Mutating a minibinder against pyridoxine/pyridoxamine 5'-phosphate oxidase

The surface covered by this binder was a broad stretch of bacterial pyridoxine/pyridoxamine 5'-phosphate oxidase, running across several β-strands and onto the loops and helices around them. It offered a mixture of hydrophobic side chains, charges of both signs and exposed backbone. The binder was a 64-residue miniprotein, and in each round a script mutated the parent sequence, meaning the best design so far. Every structure here was predicted, and every judgment of binding was computed from those structures rather than measured.

Target sequence: MSQIRRIDYHCGPLTESDLAPDPLAQFRAWLDEANDAGIEEPNAMAMASVDASGMPHVRTLLCKEVTAAGFIFFTNYESDKARQIEQNPQVGLCFHWQPMHRQIHVAGIAQRLPAAESDEYFATRPREAQLGAWSSQQSQVIADREHLRKRLSEVGRTYPDQVPRPENWGGYLVRPEVVEFWQGQPSRLHDRLRFVRTGEGNLDDRAAWQVQRLAP

Starting binder: SYRFEFRRLVDSLDEAVDIRKRYFPDDDDGMFVKRKETGKEYYLIFDDNGNVLVFDLDTGEIIR

Structure prediction before any mutation:
């Protein structure tokens, strides 16, 4: 076995004529290619947020859904990242698919999902994951695994059928203002094409976006 | 819409726990994994102390 998993993908140039008509179609095309290439956790994204002092913070999250409205992740609404978003909703996202020399950059506005949409997603999770959301979000330290099992049992007995979403757990929608596709090239003349919002339509509305090429 | 259903393929649960801790320590949801040898699926979350809990998705039991 001379080479493990790493393949130098010679992805061709990214040109304006090759772009899909809208950012959602382009994202899906690149996601399909990432899946075909065996990229692990292709939904992993770095998210940048800004605290009250203006200091940026970054962490890696798993994007759970992409809709025409934007990029969705789920979190504890009492987390530091959620507190930062609540006071400054401007965020950046970065998907980095290093073996393909590809990145996707998003600048956008984060907003809580409506409760009904968070409930809908929560209901699709396995029951054990739902119970876990109740037990992992308390501010009190869990003394040991026995106390954890008792708490999970108590929640399970309280909700023998459907487990409701805890109010401090839910989703954020990042509504994009800019979606940039970055393709590395052996020539060092990397392709950078961005969709910039010019209208109120969603990611699948080509009239809402203007394409720009950036210097490498 | 597109909902991600990625399952990280792992050789062992020790590997899965390491990945959860090292790569996604700040993710508040959970991570699905699948063992290569058995095809069994698990769900990994953090407890309040920062330990990884492993749920067996077939039996519903916490196994770590």
């Amino acid at each position: 076995m001379s080479q493990i998993r790493r393949i130098d993908y010679h992805c061709g140039p990214l040109t304006e004529s090759d772009l899909a008509p809208d950012p959602l179609a382009q994202f899906r095309a690149w996601l399909d290619e990432a899946n075909d290439a065996g990229i692990e956790e292709p939904n992993a994204m770095a998210m940048a947020s800004v605290d009250a002092s203006g200091m940026p913070h970054v962490r890696t999250l798993l994007c759970k859904e992409v809709t025409a409205a934007g990029f969705i992740f789920f979190t504890n609404y009492e987390s530091d990242k959620a507190r930062q978003i609540e006071q400054n909703p401007q965020v950046g996202l970065c998907f980095h698919w290093q073996p393909m020399h590809r990145q996707i950059h998003v600048a956008g506005i984060a907003q809580r999902l409506p409760a009904a949409e968070s409930d809908e997603y929560f209901a699709t999770r396995p029951r054990e994951a739902q119970l876990g959301a109740w037990s992992s979000q308390q501010s009190q330290v869990i003394a040991d695994r026995e106390h954890l099992r008792k708490r999970l049992s108590e929640v399970g007995r309280t909700y023998p059928d459907q487990v409701p979403r805890p109010e401090n757990w839910g989703g954020y929608l990042v509504r994009p203002e800019v979606v940039e596709f970055w393709q590395g090239q052996p020539s060092r003349l990397h392709d950078r094409l961005r969709f910039v919002r010019t209208g109120e339509g969603n990611l699948d509305d080509r009239a809402a976006w203007q394409v720009q090429r950036l210097a490498p | 819409s597109y909902r991600f259903e990625f399952r990280r393929l792992v050789d062992s649960l020790d590997e899965a726990v390491d990945i959860r801790k090292r790569y996604f320590p700040d993710d508040d949801d959970g991570m699905f994994v699948k063992r290569k040898e058995t095809g069994k699926e698990y769900y990994l979350i953090f407890d309040d102390n920062g330990n990884v809990l492993v749920f067996d998705l077939d039996t519903g039991e916490i196994i770590r």

Round 1 introduced D29H into a binder loop, and the result was no real shift in predicted binding. The aspartate had formed salt bridges with target K64 and R125 and a hydrogen bond with Y121, whereas the histidine lay against target S136. The whole pose moved, and binder D26 picked up a backbone hydrogen bond with target T60 and a salt bridge with K81. That rearrangement may have offset the losses, so the tie did not show that the original contacts were dispensable. The parent sequence kept D29.

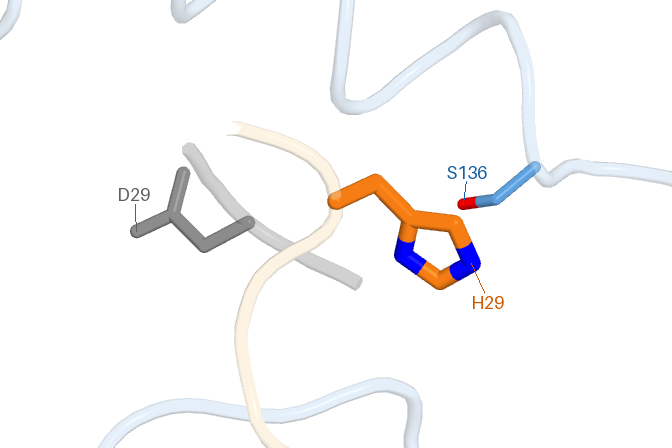
D29H near target S136, with the old binder laid onto the new pose, the old side chain in gray, the new one in orange and the target residue in blue. Dashes in these pictures mark polar contacts in a single prediction; some don't hold up in repeat predictions, and the text doesn't count them.

In round 2, the combination of D28S, M31N and N49S likely tied with the parent sequence on predicted binding. Binder S28 gave up the aspartate's hydrogen bonds to target T75 and N76 and its salt bridge to K81. Binder S49 lost a hydrogen bond to the backbone of target I142, and position 31 remained peripheral. New contacts from binder N51 and V52 to target R145 may have compensated. None of these mutations was kept.

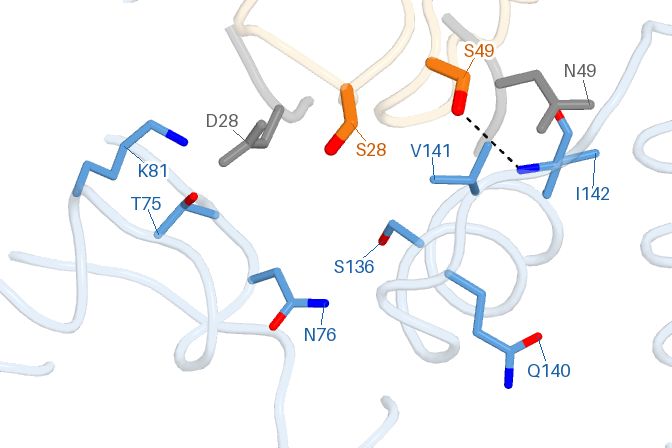
D28S and N49S, with target residues including T75, N76, K81 and I142.

Round 3 tested I62L, and the verdict was a greatly improved binder in the prediction. The isoleucine had only grazed a target helix. Leucine settled against that helix's L148 and L152, while its backbone formed hydrogen bonds with target E128 and R149. The two side chains are the same size, but leucine branches farther from the backbone, which probably let it fit this surface more closely. I62L entered the parent sequence.

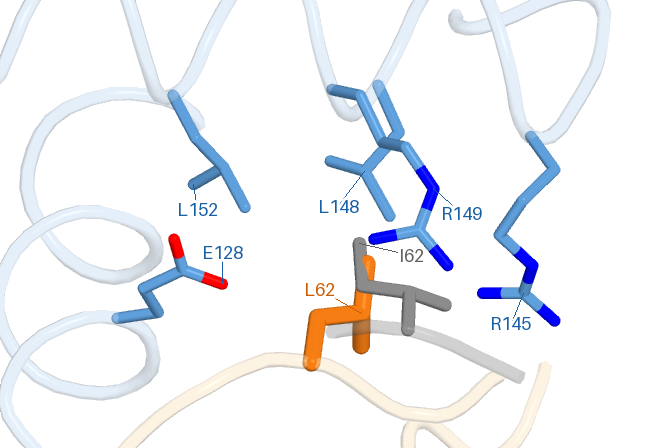
I62L beside target E128, R145, L148, R149 and L152.

Introducing R8L in round 4 brought a steep decline in predicted binding. Binder R8 had formed salt bridges with E40 and E41 in a target loop. Leucine still touched both but could not pair with their charges, which suggests that this acidic patch needed a positive partner more than simple coverage. R8 stayed.

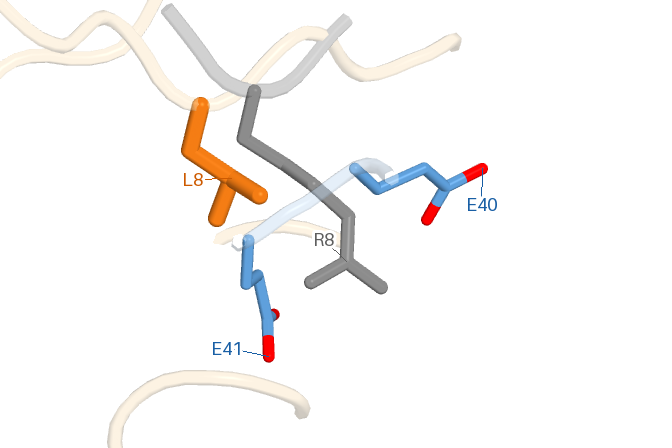
R8L beside target E40 and E41.

Against the parent sequence, F4V in round 5 likely lost on modelled binding. Binder F4 sat on the first strand, pairing its backbone with target K64 and spreading its ring over the neighboring residues. Valine preserved the pairing but no longer reached target F27, E65 or V66. Although valine generally suits β-strands, it was probably too small for this site, and the mutation was dropped.

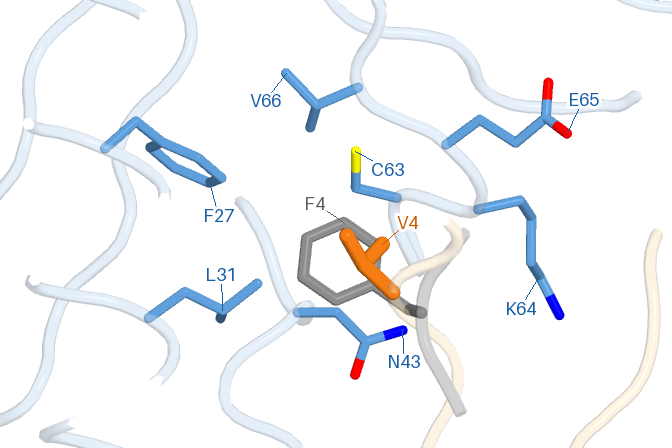
F4V among target F27, L31, N43 and C63 through V66.

Round 6 combined D28H, L53W and R64Y, and the computed verdict was a severely impaired binder. Binder H28 retained the hydrogen bond to the backbone of target N76 but lost the one to T75 and the salt bridge to K81. Binder W53 touched target I142 as well as L148, and binder Y64 rested on target R145 without the earlier backbone hydrogen bond. Nearby, binder D29 lost its salt bridge to target R125. Disturbance of the acidic loop was a plausible cause, but no single mutation could be blamed. All were discarded.

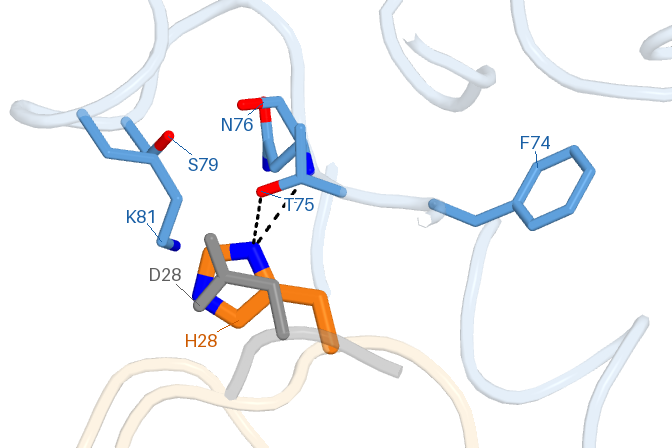
D28H with target F74, T75, N76, S79 and K81.

With D29E in round 7 came a large drop in predicted binding. Binder D29 had nestled among target F74, Y121 and W169 while bridging K64 and R125. Glutamate kept the bonds to Y121 and R125 but lost the K64 salt bridge and the contacts with F74 and W169. Since the charge was unchanged, the extra methylene group probably spoiled a close fit in this pose. The aspartate was retained.

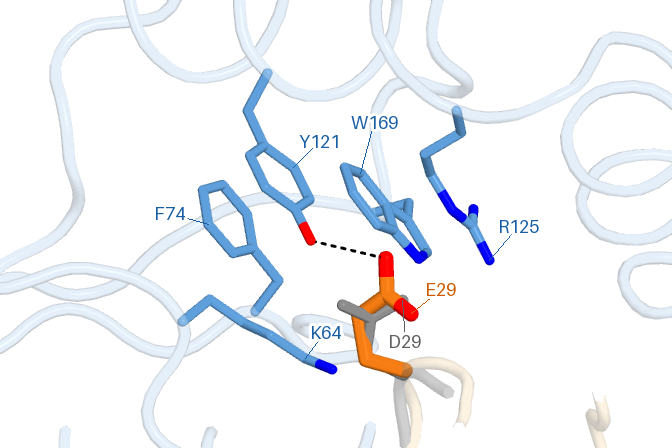
D29E among target K64, F74, Y121, R125 and W169.

In round 8, Y2M likely beat the parent sequence on predicted binding. On the binder's first strand, the tyrosine had leaned on target L31. Methionine instead reached target L24, F27, R28 and V66, keeping the backbone pairing with V66. Binder F6 also moved from target E40 and E41 onto L31, N35 and N43. A flexible hydrophobic chain seems to have fitted better between the target's helix and strand, and may have made room for F6. Y2M was carried forward.

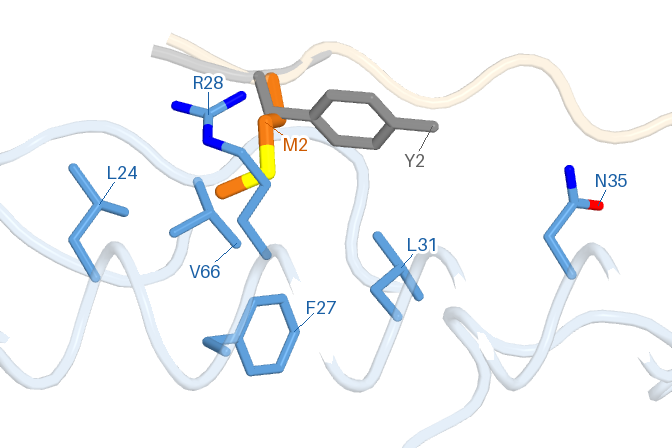
Y2M with target L24, F27, R28, L31, N35 and V66.

Round 9 tried G60E, which was predicted to give an equivalent binder. The glycine, on the binder's last strand, had only brushed target E128. Glutamate came near target P126, R127 and E128 without engaging them firmly, and the parent sequence was left as it was.

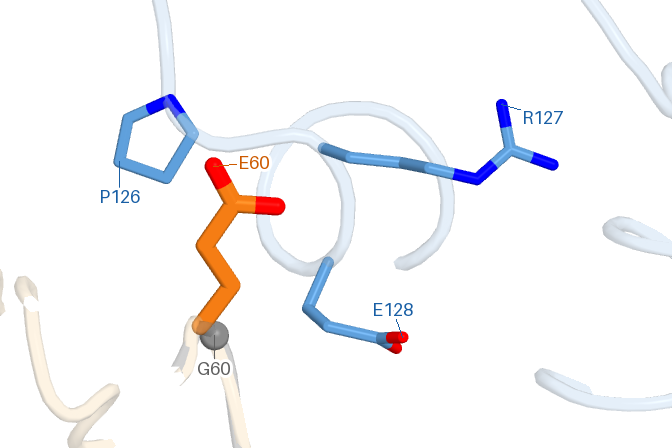
G60E near target P126, R127 and E128.

Round 10 introduced Y43F, G60E and E61K together, and predicted binding improved. Lacking the hydroxyl, binder F43 lost a hydrogen bond to target R125, and it left A129 while staying on P126. Binder E60 now lay against target P126 and R127, with hydrogen bonds to the backbones of R127 and E128. Binder K61 rested on target E128, which the earlier glutamate had hardly reached.

Removing a negative charge beside target E128 might have let the strand approach, although no salt bridge appeared there. G60E alone had tied, so the gain apparently required at least one of the other mutations, and their shares could not be separated. All three joined the parent sequence.

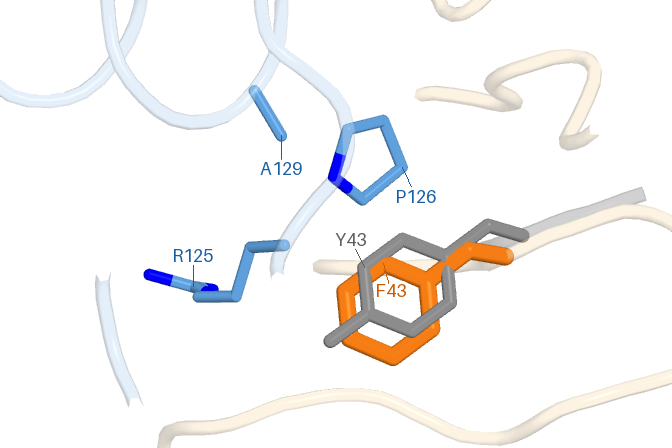
Y43F beside target R125, P126 and A129.

Against this new parent sequence, D58E in round 11 likely tied on computed binding. Neither residue at this binder loop position made lasting contact with the target, so the extra length presumably had little to act on. D58 remained.

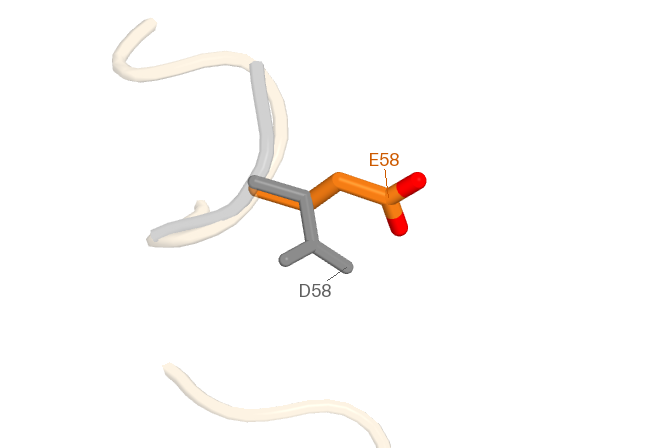
D58E, with no target residue close enough to be drawn.

For D27E in round 12, the prediction was an equivalent binder. Both acids touched target L62 and formed a hydrogen bond with its backbone, although neighboring binder D28 and D29 lost contacts with target W169 and F74, respectively. The same substitution had been costly at binder position 29, a reminder that how conservative a mutation is depends on its site. D27E was not adopted.

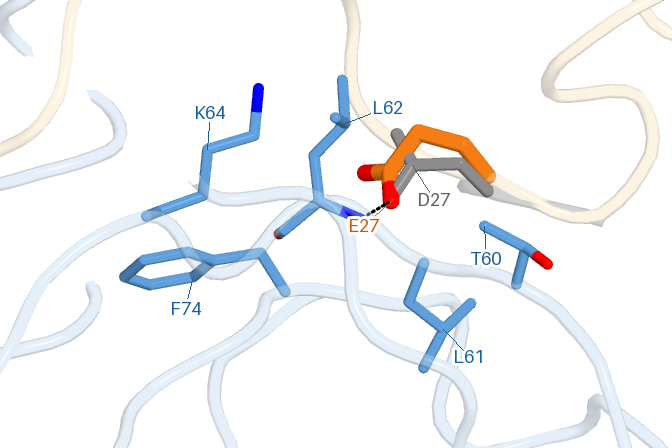
D27E with target T60, L61, L62, K64 and F74.

Introducing D29I in round 13 produced a sharp fall in predicted binding. Isoleucine touched target F74, T75 and W169, but it could not reproduce the salt bridges to K64 and R125 or the hydrogen bond to Y121. Binder D27 also lost its hold on target L62. Together with D29E, this suggested that the pose depended on a short, negatively charged side chain here, since histidine had tied only in an earlier parent sequence and with a shifted pose. D29 stayed.

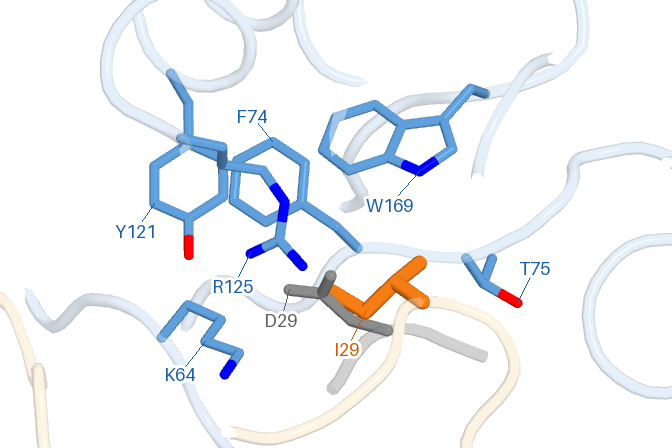
D29I among target K64, F74, T75, Y121, R125 and W169.

In round 14, Y23R likely drew level with the parent sequence on modelled binding. The tyrosine, in the binder's helix, had made only glancing contact with target T60, while arginine formed a salt bridge with target E41. That glutamate already had a partner in binder R8, which may be why another charge pair added little. The mutation was set aside.

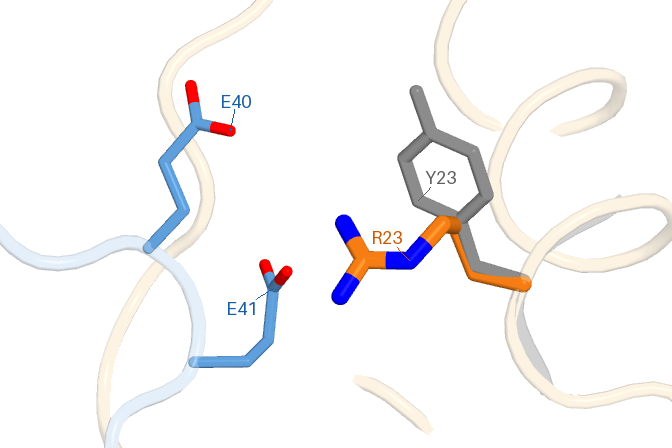
Y23R near target E40 and E41.

Round 15 examined E60D, and the computed verdict was a comparable binder. Aspartate lost the side-chain hydrogen bond to the backbone of target R127, but it still lay against P126 and R127 and kept the backbone pairing with E128. The lost bond therefore seemed to matter little. The parent sequence kept E60.

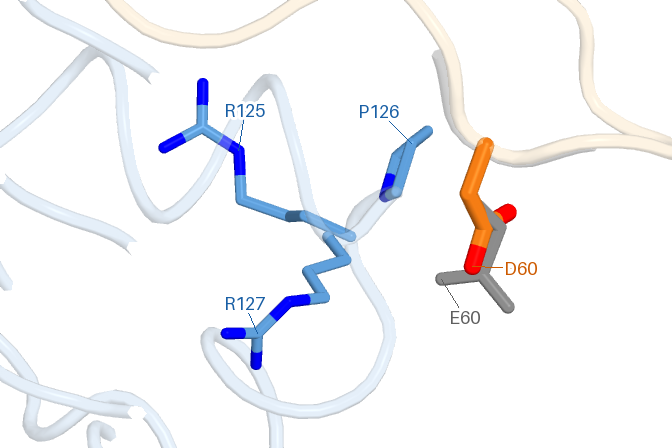
E60D beside target R125, P126 and R127.

Round 16 introduced Y23V, and predicted binding declined. Binder Y23 had scarcely met target T60, and valine made no consistent contact, so the contacts did not explain the result. Valine is less favorable in helices than either tyrosine or the tolerated arginine, making an effect on the binder's own structure one possibility. Y23 was retained.

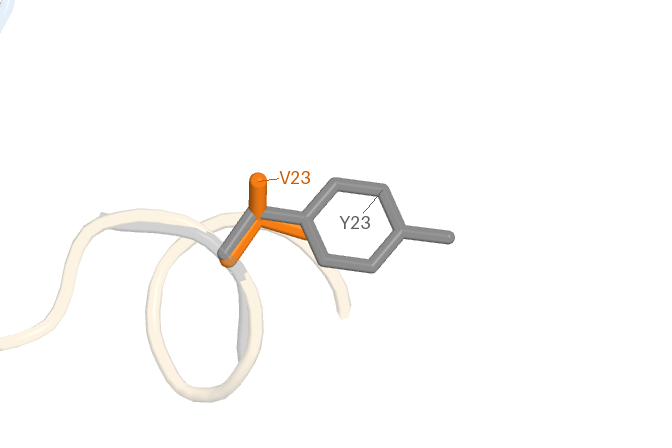
Y23V, with no target residue near enough to be shown.

The best design overall was the parent sequence established in round 10, carrying Y2M, Y43F, G60E, E61K and I62L. Its predicted binding was far better than that of the starting binder, and its interface was modelled with confidence.

Final binder: SMRFEFRRLVDSLDEAVDIRKRYFPDDDDGMFVKRKETGKEYFLIFDDNGNVLVFDLDTEKLIR

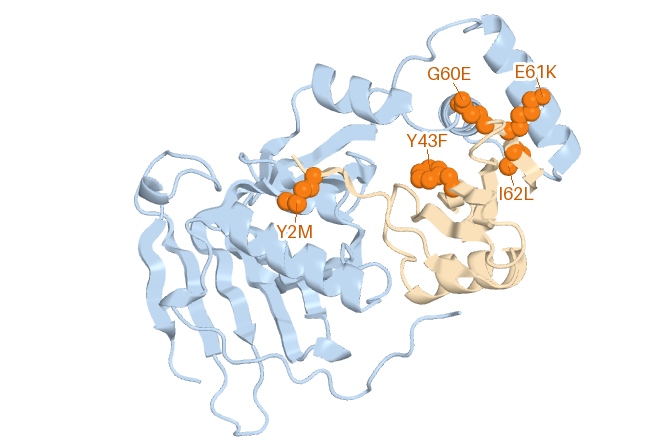
The whole final complex, with the target in pale blue, the binder in pale orange and the side chains changed by Y2M, Y43F, G60E, E61K and I62L as orange spheres.

For this target, the predictions favored a first binder strand paired with the backbone of target K64 and V66, with a flexible methionine at binder position 2 and a large aromatic ring at position 4 reaching the adjacent helix. They also favored matched charges, with binder R8 facing target E40 and E41, and the short acid of binder D29 between target K64 and R125. At the other end of the interface, they preferred leucine to isoleucine at binder position 62, against target L148 and L152, and favored binder F43, E60 and K61 as a set along target P126 to E128.

The changes to avoid, according to the same predictions, were a hydrophobic replacement at binder position 8 or 29, a longer acid at 29, valine at 4 or 23, and the combination of D28H, L53W and R64Y. Exchanging aspartate and glutamate at binder positions 27, 58 and 60 was tolerated but offered no predicted gain.